# Reshaping a nanobody interface against an MqsR family toxin

The target, a type II toxin-antitoxin system MqsR family toxin from Lactobacillaceae: MVNDIEIGMTLARLQTWVARDSFSVVDRQAKHAQAPNRSLIKLAVRDMLKTDFVRKDVDRDRPAEFVWIFITKYGDYYYIKFKFVTGPIKVKFISFHLARK

The starting nanobody (VHH): QVQLQESGGGLVQAGGSLRLSCAASGRTSNINFTAWFRQTPGKEREFVAAIYPSDGLTLYADSVKGRLTISRGNAKNTVSLQMNVLKPDDTAVYYCAALTNEGPSSRVYWGQGTQVTVSS

Predicted starting complex, target first:
């Protein structure tokens, strides 16, 4: 089970890097995309709550790395999946789209 | 497993400074972040500051921003908390915490705490 402290710290880490524009979005999710613009990402992430946490998964392609999933209300509900990466850009959004009911 | 030992606490006059240190031993390679929390009697532990070794990010509670600085210590597997312009409200037991990755789950390890007392 993921510790509540880790969830809160992970959210703060995400919010800090996103506020600094240190994020990218995976292009291939865009085939059916309502891919959000960067302004929407920054606003939705700023408003994310610890209670929006869904789960932490191991990255199947990189077993020492983890992906994080939140469902956050910003108008509608958004499914947000991301990971922290090395390099000049610190956050990679794997999914950021309207959540299914 | 990880063991944590705090040091550097004590009694100081308001406006003074202290430097806390947290030494980690054991399986330190999977530490995701190291943080400081503090607690006064009758209250829950309050987040103070954290550092992520992987990207160097530091995070601070609003109440300590600009006065307290978390950094890597000089010794291996150590983290320091420089505490400046101390106020009586900073009086608390300060705990070091390390969060480790345990696959998709996590564990938090706590030190035993070090008392900081700020007199007016």

The target site combines a helical surface (I5, E6, M9, A12, R13, T16, W17, R20), the N-terminal loop (M1 to N3) and strand residues K56, V58 and F66. Numbering is sequential along each chain, with no antibody scheme. All structures and binding effects here are computed, and would need experiments to confirm them.

## 1. F33I/D55P

CDR1's F33 rests against target I5, E6 and M9, while CDR2's D55 forms a salt bridge with target R13 and a hydrogen bond with W17. What follows from replacing both?

Prediction: The pair is strongly disfavored by the calculation. I33 reaches only target M9 and P55 makes no steady contact, so lost packing and lost charge pairing probably both contribute.

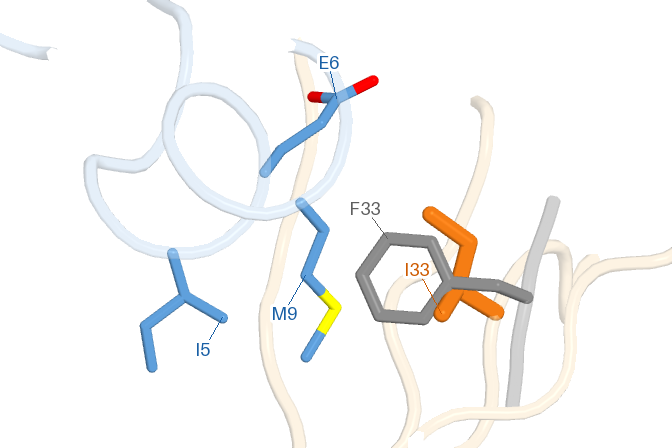
F33I beside target I5, E6 and M9, with the old side chain gray, the new one orange and target residues blue. These views use one predicted model apiece and draw its polar contacts as dashes; the description keeps to bonds found in a majority of the models.

## 2. Y52F/V108I

CDR2's Y52 lies against target M9 and R13 and hydrogen-bonds to the M9 backbone; CDR3's V108 touches target N3. What does removing a hydroxyl and adding a methyl do?

Prediction: The change is predicted to be beneficial, and this becomes the current lead. F52 keeps the packing without the hydrogen bond, and I108 also reaches target I5. Extra nonpolar burial may explain the gain, though neither substitution is tested alone here.

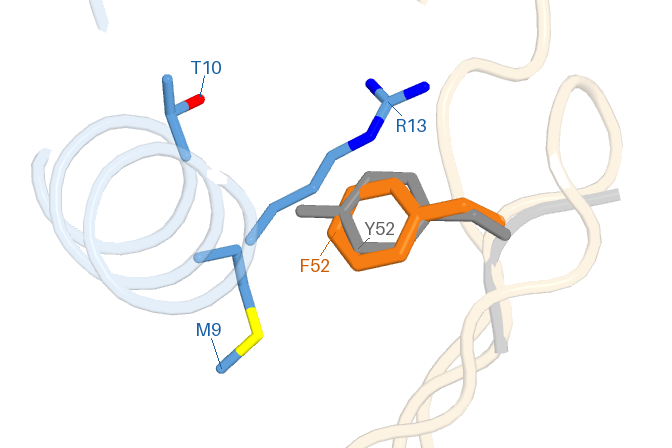
Y52F beside target M9, T10 and R13.

## 3. N30S/P104V

CDR1's N30 has no steady partner, and CDR3's P104 touches target V58. How do serine and valine compare?

Prediction: They are predicted to be neutral and are not kept. V104 adds target D57 and F66 and a backbone hydrogen bond to target K56, so more contacts need not mean improvement.

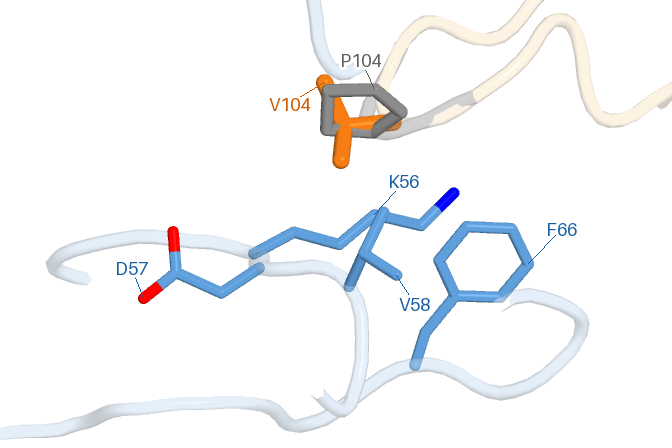
P104V beside target K56, D57, V58 and F66.

## 4. F33L/F52M/L99I

Binder F33 and F52 share target M9, and CDR3's L99 touches target E6. Can other hydrophobic residues stand in?

Prediction: The set is computed to be highly unfavorable. L33 and M52 keep their partners and I99 gains some, but framework F47 leaves target M9 and binder D55 stops packing against target W17. Aromatic shape may matter beyond hydrophobicity.

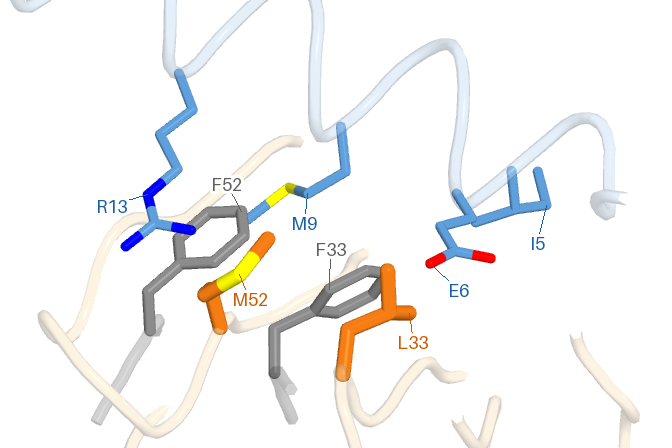
F33L/F52M beside target I5, E6, M9 and R13.

## 5. F52W/S54Y/D55K

Binder F52, S54 and D55 engage target R13 through packing, a hydrogen bond and a salt bridge, respectively. What do added bulk and a reversed charge bring?

Prediction: They are predicted to destabilize the complex greatly. No reliable bound arrangement emerges, so crowding and repulsion from target R13 are only plausible guesses.

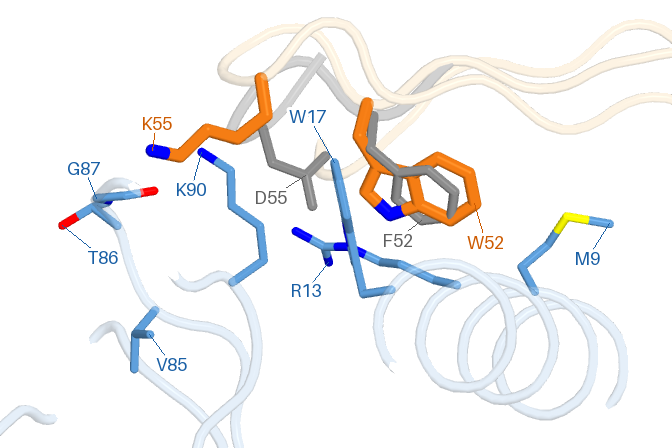
F52W/D55K overlaid on the current lead's pose, near target M9, R13, W17 and K90.

## 6. F52T/L57I/L99S

CDR2's L57 lies across target R13, T16 and W17; binder F52 covers target M9 and R13, and binder L99 meets target E6. How do two small polar residues and an isoleucine fare?

Prediction: The calculation disfavors them. I57 retains its partners, but T52 loses target M9 and S99 has no steady contact, suggesting that the smaller residues leave gaps.

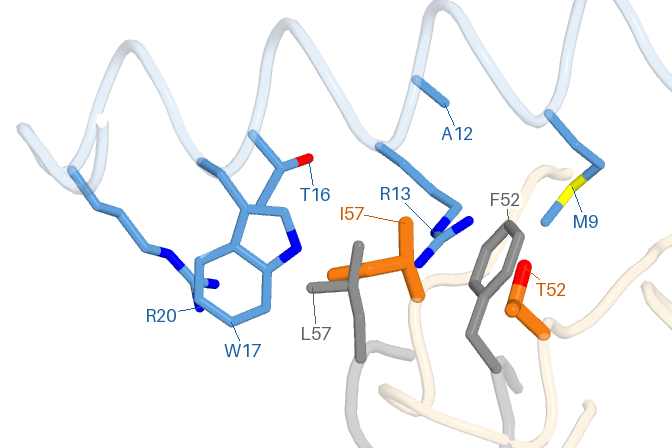
F52T/L57I beside target M9, A12, R13, T16 and W17.

## 7. F52L/D55S/L59K

Binder F52 and D55 both meet target R13, and CDR2's L59 touches target A12. What happens when all three change?

Prediction: The result is computed to be very unfavorable. The binder cannot be placed reliably, so contacts offer no explanation, although removing an acid and adding a base near an arginine could hurt.

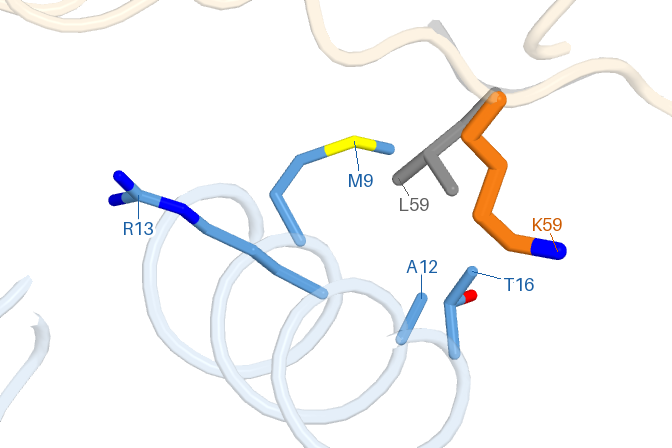
L59K overlaid on the current lead's pose, near target M9, A12, R13 and T16.

## 8. D55W/L99N/P104T

Binder D55 pairs with target R13, while binder L99 and P104 touch target E6 and V58, respectively. What comes of a large ring and two polar replacements?

Prediction: They are predicted to be strongly deleterious. W55 spreads over target R13, W17 and F84 to T86, N99 hydrogen-bonds to target N3, and T104 gains packing. These additions apparently cannot offset the lost polar bonds of binder D55 and S54.

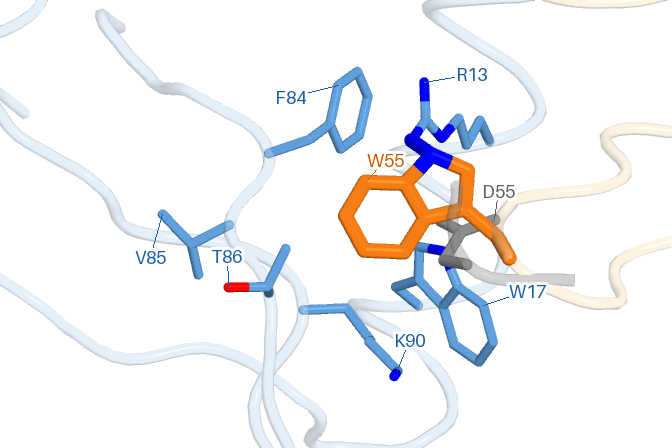
D55W beside target R13, W17, F84, V85 and T86.

## 9. F52Y/S54P/L59I

Binder F52 covers target M9 and R13, binder S54 hydrogen-bonds to that arginine, and binder L59 touches target A12. How does tyrosine fare on returning with proline and isoleucine?

Prediction: The calculation strongly disfavors the combination. P54 disengages, Y52 misses target M9, and binder F33 loses target I5 and E6. Tyrosine reaches M9 in the starting design, so proline may be distorting CDR2.

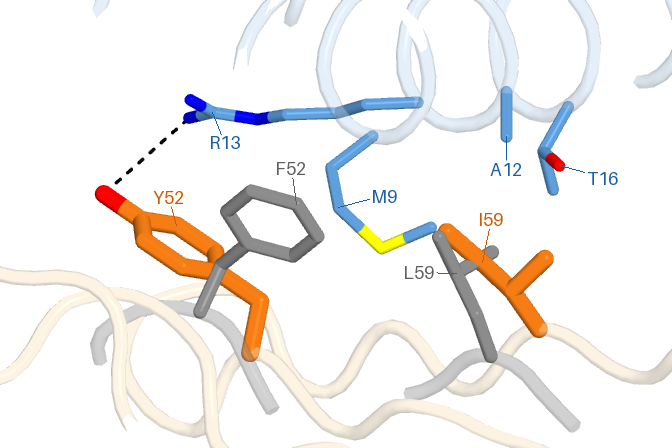
F52Y/L59I beside target M9, A12, R13 and T16.

## 10. N32S/L57D

CDR1's N32 grazes target E6 and R13, and binder L57 covers target R13, T16 and W17. What do a serine and a second acid near the arginine do?

Prediction: They are predicted to destabilize the complex severely. The new aspartate bonds to target R13 and W17, but binder D55 loses W17 and binder S54 loses R13. It seems to compete with its neighbors while sacrificing leucine's packing.

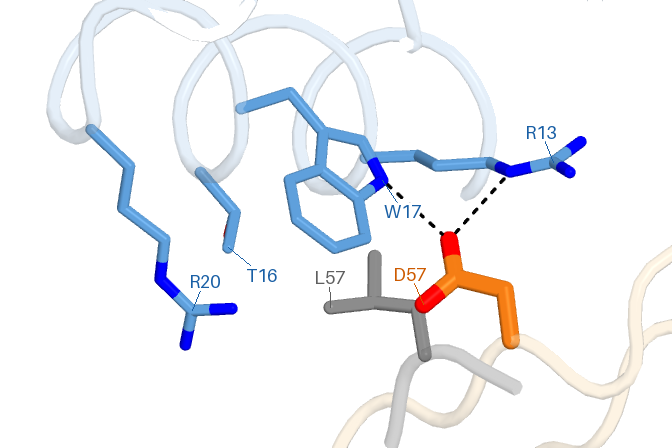
L57D beside target R13, T16, W17 and R20.

## 11. N32S/D55E/I108V

Binder N32 skims target E6 and R13, binder D55 bonds to target R13 and W17, and binder I108 touches target N3 and I5. Do conservative substitutions matter?

Prediction: These are computed to be unfavorable. E55 and V108 keep the main contacts, but binder S54 loses its hydrogen bond to target R13, perhaps because the longer acid shifts the arginine.

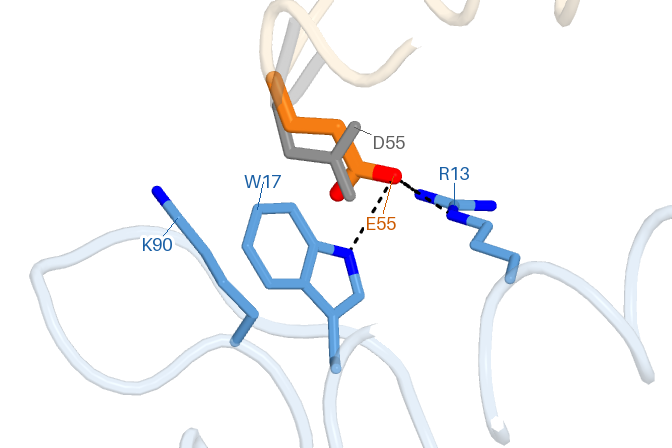
D55E beside target R13, W17 and K90.

## 12. N32Q/G103I/S106N

CDR3's S106 hydrogen-bonds to target E6 and the N3 backbone. Binder N32 only brushes the helical surface, and CDR3's G103 the strands. What if all three grow?

Prediction: The change is predicted to be deleterious. N106 keeps target E6 but loses N3, I103 finds no steady partner, and binder N101 loses its bond to target K56. The added bulk may unsettle CDR3.

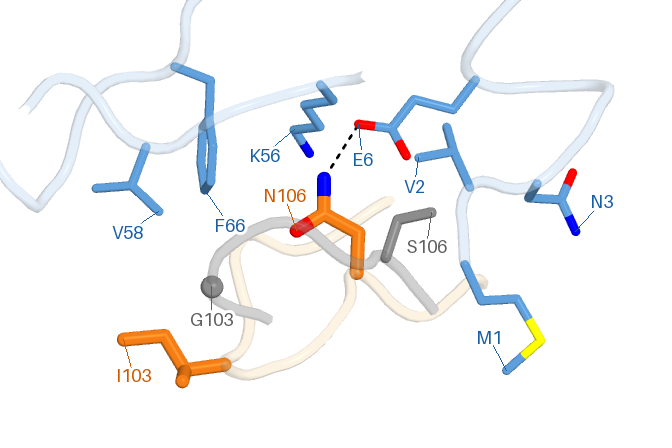
G103I/S106N beside target N3, E6, K56, V58 and F66.

## 13. F52W/L99K/G103I

Binder F52 lies on target M9 and R13, binder L99 meets target E6, and binder G103 skims the strands. How do larger residues, one positively charged, perform?

Prediction: They are disfavored by the calculation. W52 keeps its partners and I103 reaches target F66. K99 pairs with target E6 but sits near target K56, so repulsion may offset that gain; binder F33 and N101 also lose contacts.

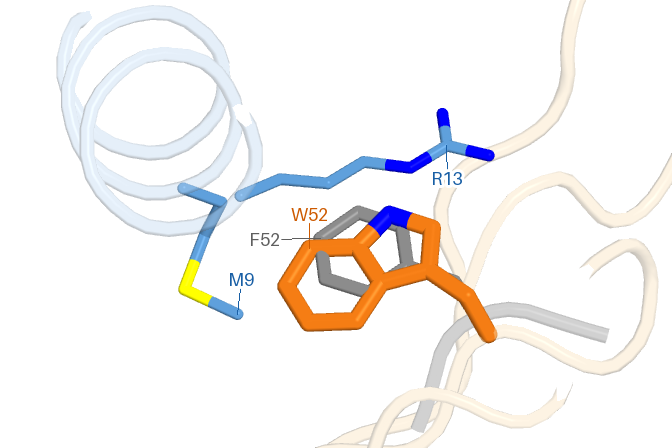
F52W beside target M9 and R13.

## 14. N32I/L57G

Binder N32 lightly touches target E6 and R13, whereas binder L57 spans target R13, T16 and W17. What do isoleucine and glycine do here?

Prediction: The pair is computed to be highly unfavorable. I32 stays peripheral, G57 hardly reaches target W17, and binder F33 and N101 lose contacts. Removing leucine's side chain is the likelier cause.

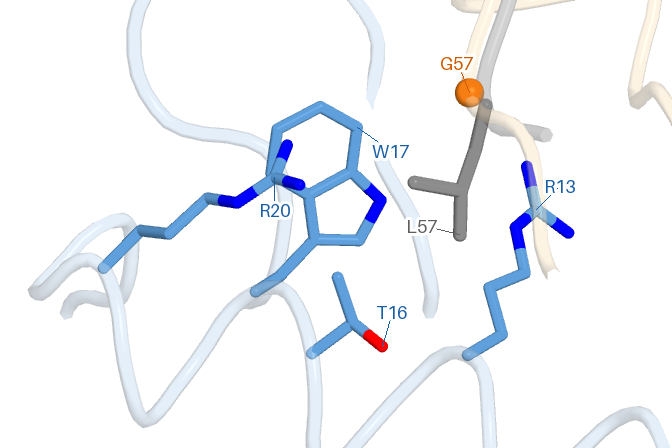
L57G beside target R13, T16, W17 and R20.

## 15. F33W/L57P/G103L

Binder F33 covers target I5, E6 and M9, binder L57 covers target R13, T16 and W17, and binder G103 grazes the strands. How do these nonpolar replacements fare?

Prediction: They are predicted to destabilize the complex. W33 loses target E6. P57 keeps leucine's partners, but binder D55 trades its bonds to target R13 and W17 for a salt bridge with target K90, suggesting a reshaped CDR2.

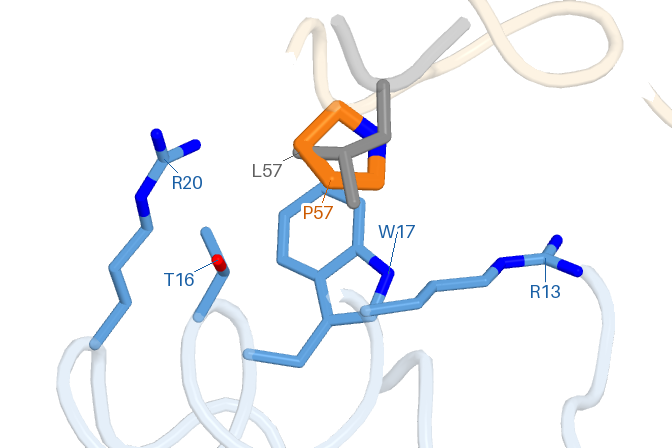
L57P beside target R13, T16, W17 and R20.

## 16. N32K/G103V/S105Y

Binder N32 and G103 make only glancing contacts, as does CDR3's S105 with target M1 and K56. What does enlarging this rim do?

Prediction: The calculation disfavors it. Y105 settles against target M1, while K32 and V103 engage little or not at all. The contacts do not explain the decline.

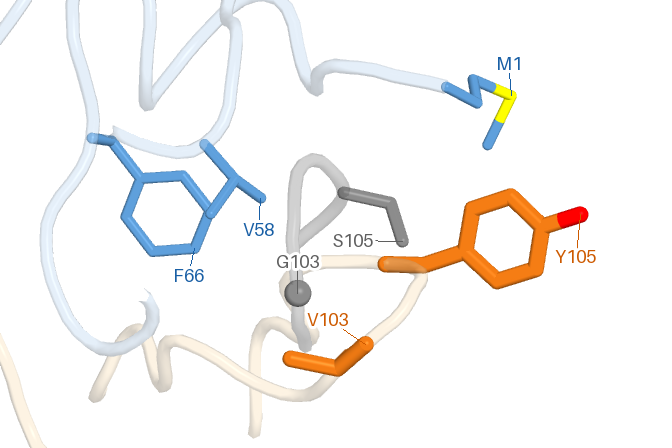
G103V/S105Y beside target M1, V58 and F66.

## 17. P53K/L99N/N101E

CDR2's P53 has no steady partner, binder L99 touches target E6, and CDR3's N101 hydrogen-bonds to target K56 and rests on F66. What do two charges and an amide bring?

Prediction: They are predicted to stabilize the complex, and all three join the current lead. E101 forms a salt bridge with target K56 despite lying near target E6, N99 hydrogen-bonds to target N3, and K53 remains unengaged. Binder N32, S105 and S106 gain hydrogen bonds too. This polar network plausibly explains the gain, but no substitution is isolated, and L99N also appears in the disfavored trial 8.

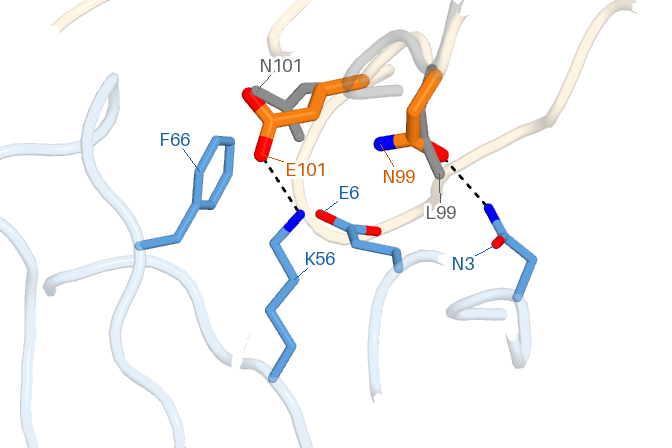
L99N/N101E beside target N3, E6, K56 and F66.

## 18. F52T/R107K

Binder F52 still covers target M9 and R13, and CDR3's R107 just brushes target N3. How do threonine and lysine compare?

Prediction: They are predicted to be strongly deleterious. K107 stays marginal, while T52 loses target M9 and scarcely reaches R13. As in trial 6, the missing ring is a likely cause.

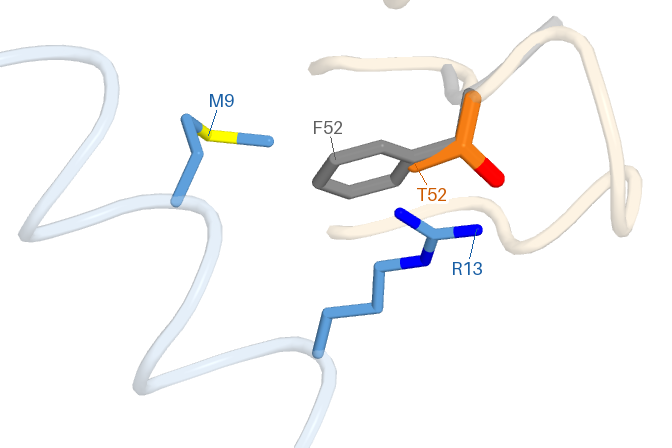
F52T beside target M9 and R13.

## 19. L57Q/G103E

Binder L57 lies across target R13, T16 and W17, and binder G103 skims target K56 and F66. What happens with polar side chains at both?

Prediction: The calculation strongly disfavors them. Q57 hydrogen-bonds to target R13 and W17, but binder D55 loses W17, echoing the apparent competition in trial 10. E103 only grazes target V58, which binder P104 no longer covers.

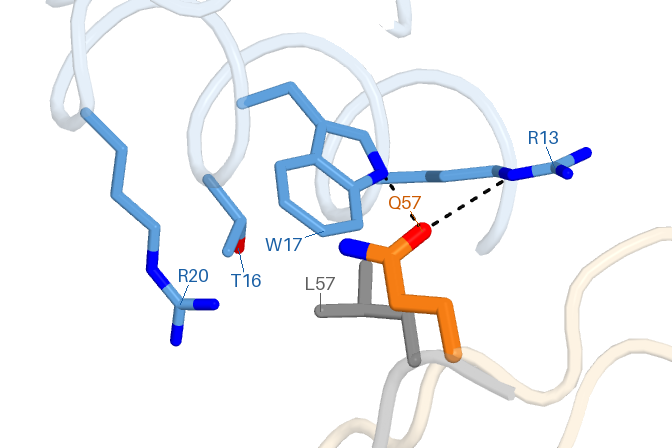
L57Q beside target R13, T16, W17 and R20.

## What the target wants

The best design carries Y52F/V108I from trial 2 and P53K/L99N/N101E from trial 17. It is computed to be far more favorable than the start, with a confidently modelled interface.

Its sequence: QVQLQESGGGLVQAGGSLRLSCAASGRTSNINFTAWFRQTPGKEREFVAAIFKSDGLTLYADSVKGRLTISRGNAKNTVSLQMNVLKPDDTAVYYCAANTEEGPSSRIYWGQGTQVTVSS

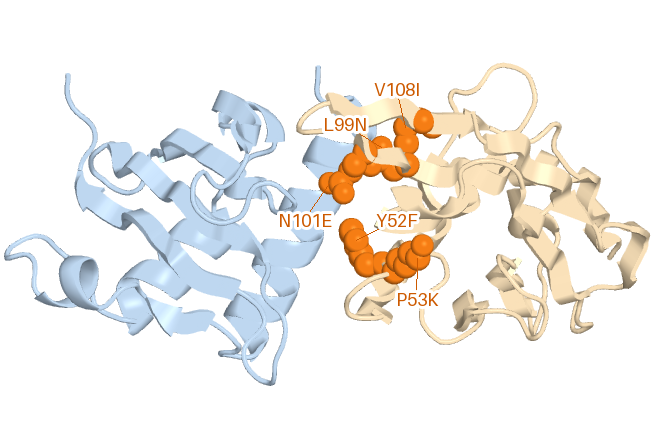
The final complex, with the target pale blue, the binder pale orange and side chains that differ from the start as orange spheres.

Along the target's helical surface, the predictions favor phenylalanines at binder positions 33 and 52 around target M9, supported by framework F47, with binder F37, I108 and W110 against target I5. At target R13 and W17 they favor a division of labor: binder D55 supplies the charge, S54 a hydrogen bond and L57 the nonpolar cover. In CDR3 they favor polar partners, with N99 and S106 addressing target N3 and E6, and an acid at binder position 101 facing target K56.

The predictions disfavor designs that remove the rings at binder positions 33 or 52, replace D55, put proline at 54, or put a polar residue, glycine or proline at 57. No design that enlarges binder G103 is favored either. Because every trial combines substitutions, these preferences are inferences, but new contacts repeatedly fail to compensate when the arrangement around target R13 and W17 is disturbed.